Interviewer: What is the target, and where does the binder sit on it?

Designer: It is a THUMP domain-containing protein from Nitrososphaerota. A helical minibinder of 69 residues lies against a site made of strands and nearby loops. Every structure and binding effect here is computed, so experiments might show something different.

Interviewer: The target sequence is: MTGSGQQGSAISVKARAICGPTESEEKIRQAIVRALGLTREPSFTAHKLTGVFGEPITVLETELAGMDAEAALRRLEESLPSGYLEAGTESAGRVKTIHVRLNKQFALLGVIQPVSEDAIKIEIRIRKEY

The starting binder is: MSEKEIEEKKKELREIMLQYINYAKKIGNEKMAKLFEDGFKKFVESNDLKEGERLYKEINRILRSPDFQ

In silico complex, binder last:
């Protein structure tokens, strides 16, 4: 159903994407910002890893809380089929977690498009009501 | 390749595997962390560079896998 997540309100929204050596970190950050519907760039954490050929790999991550997390949840609910969201949902006690995977290139253009590989991975934690 | 060079590569590979373990733990992905730790343990037990390289490729594949991303 629609509304404020029907079963609770957003605790947090985490988003992350792998930035390879041939990709622009700035463009990946912009893709994440647009996927979440943000009006300004949030704080990002960069996790530095080493790929199998010695190449640098950066995982860019941000976490939203409060009103920003609620707004991002509402945007994704409006943009994605309910069946997709339900299929990506796990529950543990009073917390529900929704997993979303979006195309990085389409997100940079403002288009919400699910993808299975090389995605912006979004994790939405929701506190259930009652 | 010299014995010294092999040992240096094994040390570097162990340090790299620890990067992945630390990352998985830092982001709170316990399933990923366990898989990376299992790979690291197998490398340490074998103490073989070729096996370590194979295990590292699998660790990198898991990082990029839709099931874990």
């Amino acid at each position: 159903m629609t509304g404020s997540g029907q079963q609770g309100s957003a605790i947090s929204v985490k988003a992350r994407a792998i930035c390879g050596p041939t990709e622009s970190e700035e463009k990946i950050r912009q893709a994440i910002v647009r996927a979440l519907g943000l009006t300004r760039e949030p704080s990002f954490t960069a996790h530095k890893l080493t790929g199998v050929f010695g190449e640098p790999i950066t995982v860019l991550e941000t976490e939203l809380a409060g009103m920003d997390a609620e707004a991002a949840l509402r945007r994704l609910e409006e943009s994605l089929p309910s069946g997709y969201l339900e299929a990506g949902t796990e529950s543990a006690g009073r917390v529900k977690t929704i997993h979303v995977r979006l195309n990085k290139q389409f997100a940079l253009l403002g288009v919400i498009q699910p993808v299975s590989e090389d995605a912006i991975k979004i994790e939405i934690r929701i506190r259930k009501e009652y | 390749m010299s014995e010294k060079e092999i040992e240096e590569k094994k040390k570097e590979l162990r340090e790299i595997m620890l990067q992945y373990i630390n990352y998985a733990k830092k982001i709170g992905n316990e399933k990923m962390a366990k898989l990376f730790e299992d790979g690291f343990k197998k490398f340490v037990e074998s103490n073989d560079l070729k096996e370590g390289e194979r295990l590292y490729k699998e660790i990198n594949r898991i990082l990029r896998s839709p099931d874990f991303q």

Is the binder mutation Gln19→Trp predicted to improve on that start?

Designer: No, it is a large step backward. Gln19, in helix 1, hydrogen-bonds to the target's Thr50, including its backbone. The mutant has no reliable modelled placement, perhaps because a bulky indole cannot reproduce the amide's bonding. The start remains our working design, the one each mutant has to beat.

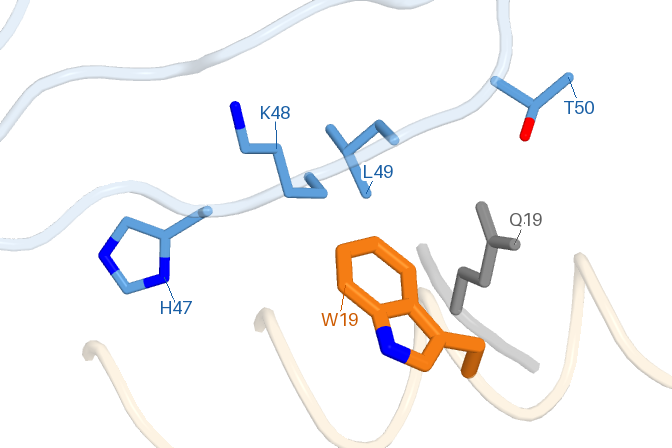
Gln19→Trp is overlaid on the earlier pose, with the old side chain gray, the new one orange, and target His47, Lys48, Leu49 and Thr50 blue. The close-ups each come from a single predicted structure, whose polar contacts are dashed; a bond that most other predictions lack is treated as absent in the text.

Interviewer: Is Ile27→Leu likely to gain or lose affinity?

Designer: Likely to lose a great deal. Ile27, in helix 1, only grazes the target's Arg16, His47 and Glu61, yet with leucine the binding position becomes uncertain. Side-chain shape may matter, but such light contacts hardly explain the loss.

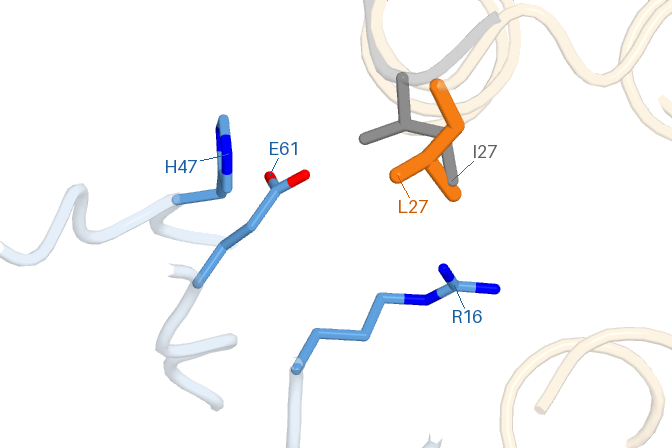
Ile27→Leu is shown beside target Arg16, His47 and Glu61.

Interviewer: Is predicted binding impaired by Tyr20→Asp?

Designer: Yes, severely. Tyr20, in helix 1, rests against the target's Leu49 and hydrogen-bonds to the backbone of Thr50. The mutant finds no convincing fit. Aspartate is probably too short for those contacts, and it brings a charge beside a hydrophobic side chain.

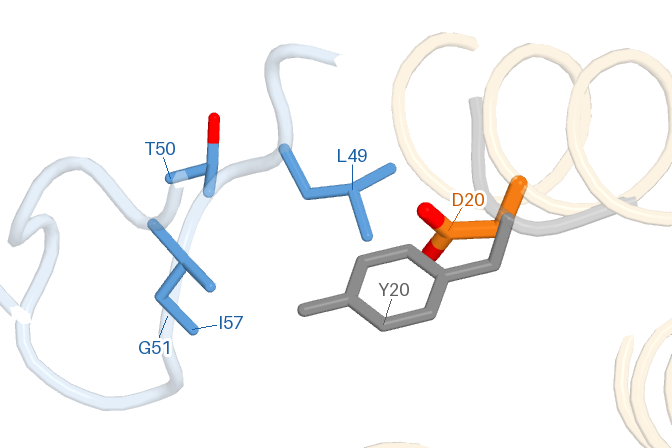
Tyr20→Asp is overlaid on the earlier pose near target Leu49, Thr50, Gly51 and Ile57.

Interviewer: Is Phe68→Arg predicted to be an improvement?

Designer: No, a major setback. Phe68, in the binder's tail loop, merely brushes the target's Lys121, and the arginine mutant cannot be placed with confidence. Its positive charge may be unwelcome near target Lys121 and Arg101.

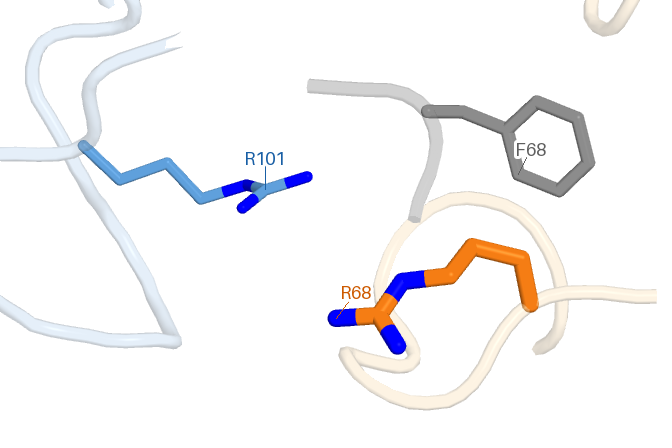
Phe68→Arg is overlaid on the earlier pose near target Arg101.

Interviewer: Assess whether Arg64→Asn is likely to gain or lose affinity.

Designer: Likely to lose. Arg64, in helix 3, leans on the target's Ile18, while asparagine leaves the complex poorly defined. Arginine's long carbon stem can cover a hydrophobic neighbour, and a short polar side chain presumably cannot.

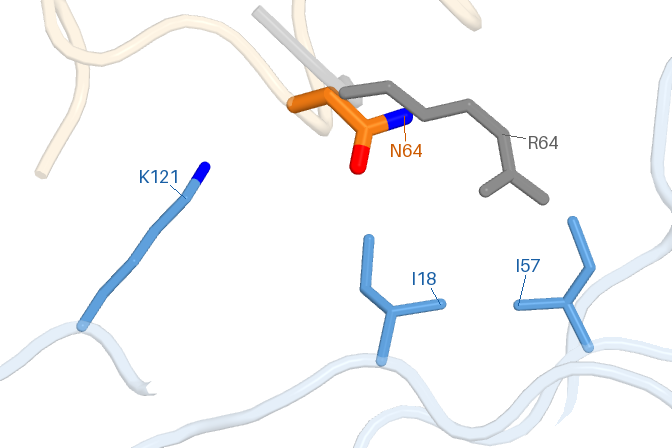
Arg64→Asn is shown with target Ile18, Ile57 and Lys121.

Interviewer: Does Gln19→Tyr impair modelled binding?

Designer: Yes, heavily. Where glutamine bonds to the target's Thr50, tyrosine yields no dependable arrangement. Like tryptophan, it can donate a hydrogen bond, so the difficulty seems to lie in the size and geometry of the rings.

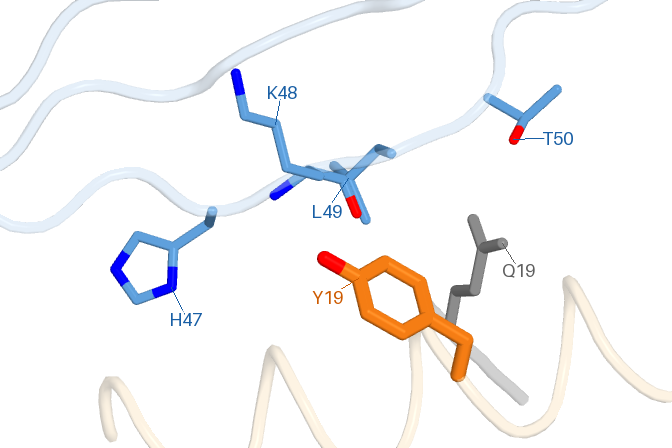
Gln19→Tyr is overlaid on the earlier pose near target His47, Lys48, Leu49 and Thr50.

Interviewer: Is Pro66→Lys expected to beat the working design?

Designer: No, they are roughly equal. Pro66, in the tail, hydrogen-bonds through its backbone to the target's Arg101. Lysine keeps that bond and also lies against Arg101, with no evident benefit, so proline stays.

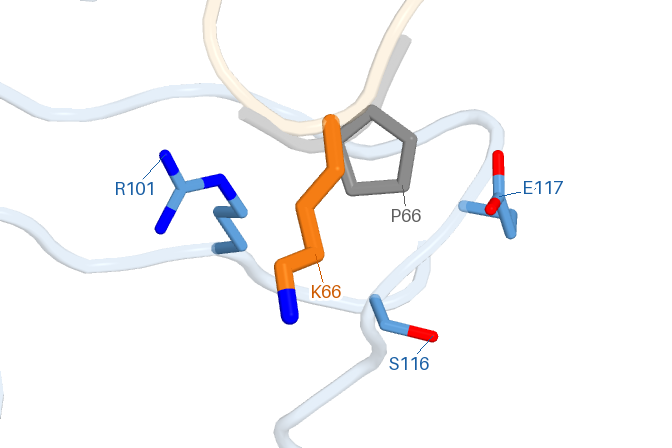
Pro66→Lys is shown with target Arg101, Ser116 and Glu117.

Interviewer: Which way is affinity likely to move with Pro66→Val?

Designer: It is predicted to fall. Valine touches the target's Arg101 but loses the backbone hydrogen bond that proline and lysine both make. Branching close to the main chain may turn the tail away from the geometry that bond needs.

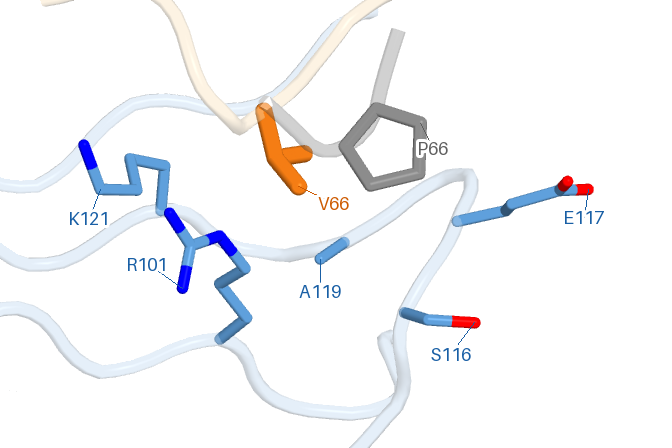
Pro66→Val is shown with target Arg101, Ser116, Glu117, Ala119 and Lys121.

Interviewer: Is computed binding impaired by Phe68→Met?

Designer: Not at all; it is enhanced, and Met68 joins the working design. Phenylalanine skims the target's Lys121, whereas methionine makes no lasting contact, so the contacts do not explain the gain. A flexible, uncharged side chain may suit the tail better than a ring or an arginine.

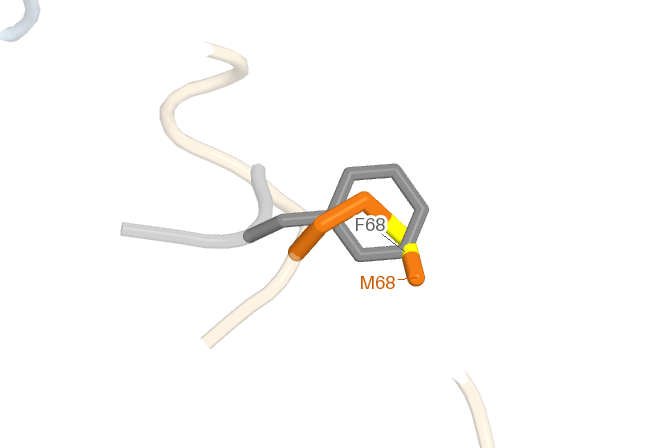
Phe68→Met is shown with no target residue close enough to draw.

Interviewer: Is Glu53→Lys predicted to improve on that?

Designer: No, it is a step backward. Neither residue at this helix 3 position stays in touch with the target. Reversing the charge might disturb the binder itself or its approach to a site rich in lysine and arginine, but no contact shows that.

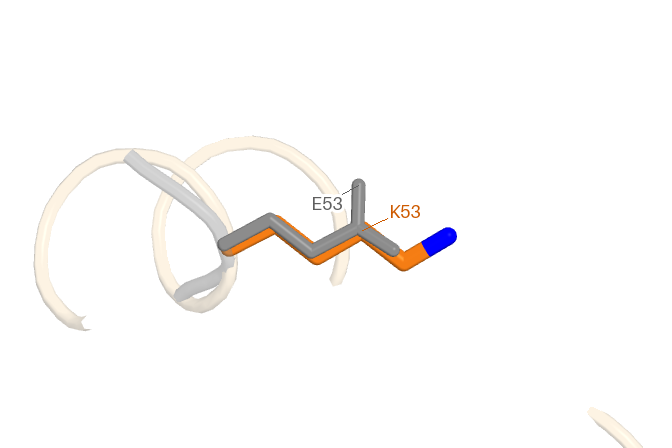
Glu53→Lys is shown with no target residue within drawing range.

Interviewer: Should we expect Ile27→Val to gain or lose affinity?

Designer: Expect a steep loss. In the current working design, Ile27 sits against the target's Arg16. Valine keeps the branching but is one carbon smaller, and no trustworthy complex emerges. The position may need both isoleucine's reach and its shape.

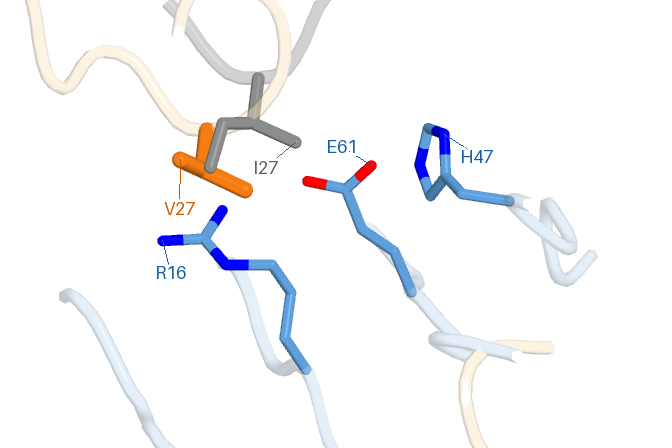
Ile27→Val is overlaid on the earlier pose near target Arg16, His47 and Glu61.

Interviewer: Does Tyr56→Leu impair predicted binding?

Designer: No, it strengthens it, and Leu56 is carried forward with Met68. Tyr56, in helix 3, hydrogen-bonds to the backbone of target Thr50, Gly51 and Val52 and covers the latter two. Leucine retains only the Val52 contact, but binder Lys57 now meets Val52 too, and binder Arg64 settles back onto target Ile18. The smaller hydrophobic residue may let the helix seat better, outweighing the lost bonds.

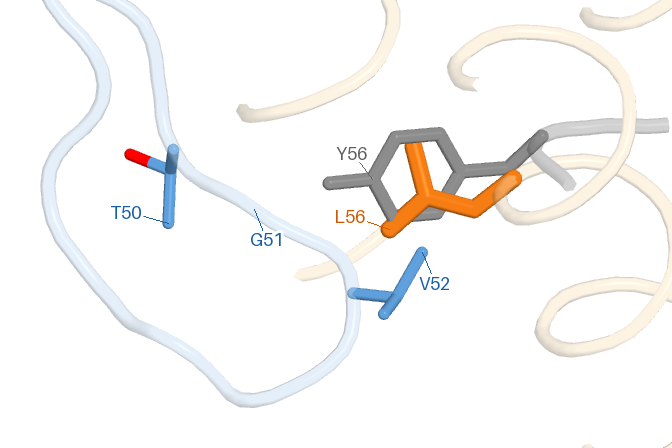
Tyr56→Leu is shown with target Thr50, Gly51 and Val52.

Interviewer: Is Asn60→Met a predicted improvement?

Designer: No, it is far worse. Asn60, a turn along helix 3, also rests on the target's Val52, and the mutant has no clear docking position. Although methionine is a natural partner for valine, it may be too long for this space.

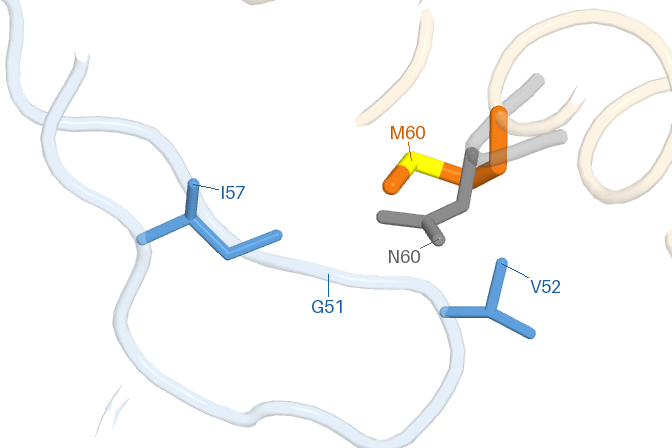
Asn60→Met is shown with target Gly51, Val52 and Ile57.

Interviewer: With Leu56 and Met68 in place, is Ile27→Leu likely to gain or lose affinity?

Designer: Likely to lose heavily again. Isoleucine here makes only glancing contact with target Arg16, His47 and Glu61, and leucine once more leaves the placement uncertain. Such sensitivity suggests that Ile27 may also support the binder's own fold.

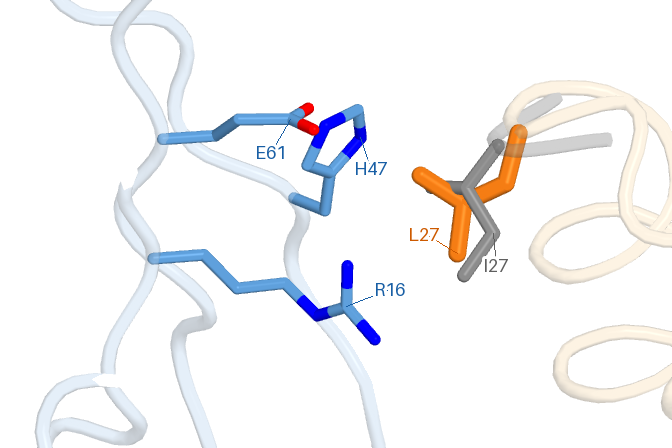
Ile27→Leu is shown with target Arg16, His47 and Glu61.

Interviewer: Is modelled binding impaired by Gln69→Lys?

Designer: No, it is preserved. Gln69, the binder's terminal residue, lies against the target's Lys121 and bonds to it through its backbone. Lysine moves to target His99, while the backbone of binder Met68 takes over the Lys121 bond. The exchange appears even, and the working design keeps glutamine.

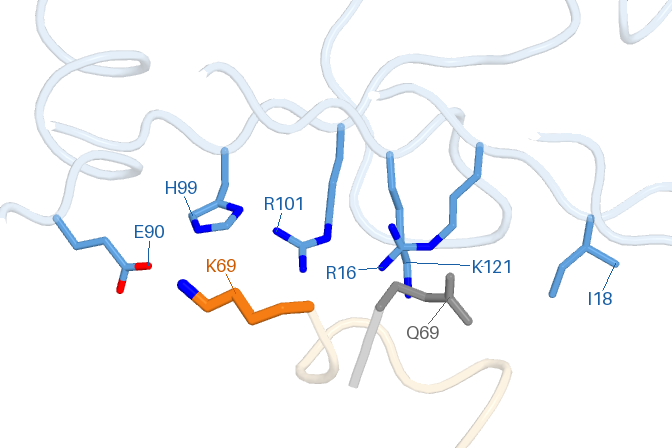
Gln69→Lys is shown with target Arg16, Ile18, Glu90, His99, Arg101 and Lys121.

Interviewer: Is Gln69→Pro predicted to improve on the working design?

Designer: Yes, and it is kept. Proline gives up glutamine's hold on target Lys121, only lightly touching it and Arg16, Arg101 and Glu123. The backbone of binder Met68 again bonds to Lys121. Since that also happens with lysine, the bond alone cannot explain the gain; proline may additionally stiffen the tail without adding positive charge.

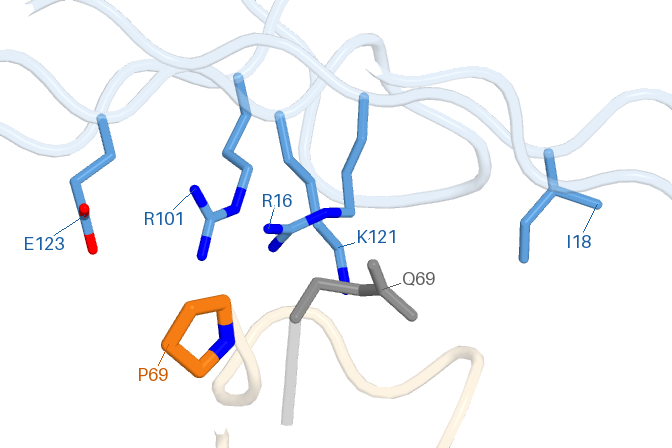
Gln69→Pro is shown with target Arg16, Ile18, Arg101, Lys121 and Glu123.

Interviewer: Which design comes out best overall?

Designer: Tyr56→Leu/Phe68→Met/Gln69→Pro. It is predicted to bind far better than the start, and its interface is modelled with confidence.

Its sequence is: MSEKEIEEKKKELREIMLQYINYAKKIGNEKMAKLFEDGFKKFVESNDLKEGERLLKEINRILRSPDMP

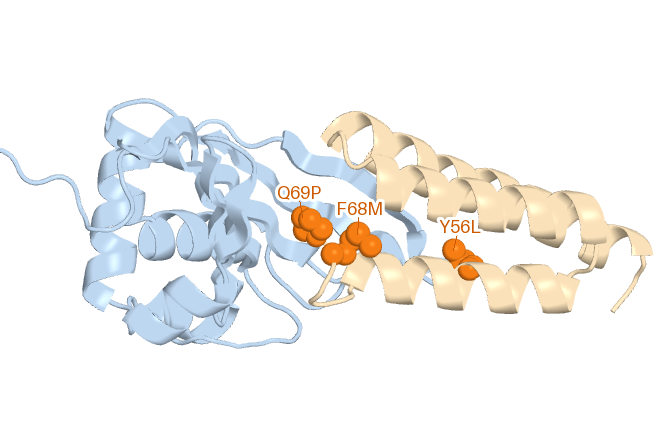
The whole final complex shows the target in pale blue and the binder in pale orange, with side chains that differ from the start as orange spheres.

Interviewer: What does this target want from a binder?

Designer: The predictions favor a helix 1 that follows the target strand from His47 to Thr50. Binder Gln19 and Tyr20 supply an amide and an aromatic ring, both bonding to Thr50 and contacting Leu49. Binder Ile16 covers target Thr50, and binder Tyr23 covers target His47, Leu49 and Val59, though neither is varied here. Position 27 prefers isoleucine even to its close relatives.

On helix 3, they favor leucine at 56 and compact asparagine at 60, gathered with Lys57 around the target's Val52. Binder Leu63 and the long Arg64 cover target Ile18. The tail works largely through its backbone, with Pro66 bonding to target Arg101, and Ser65 and Met68 to target Lys121, and it does best ending in proline.

They disfavor large rings at binder position 19, aspartate at 20, asparagine at 64, methionine at 60, valine at 66, and positive charge at 53 or 68, although lysine is tolerated at 66 and 69.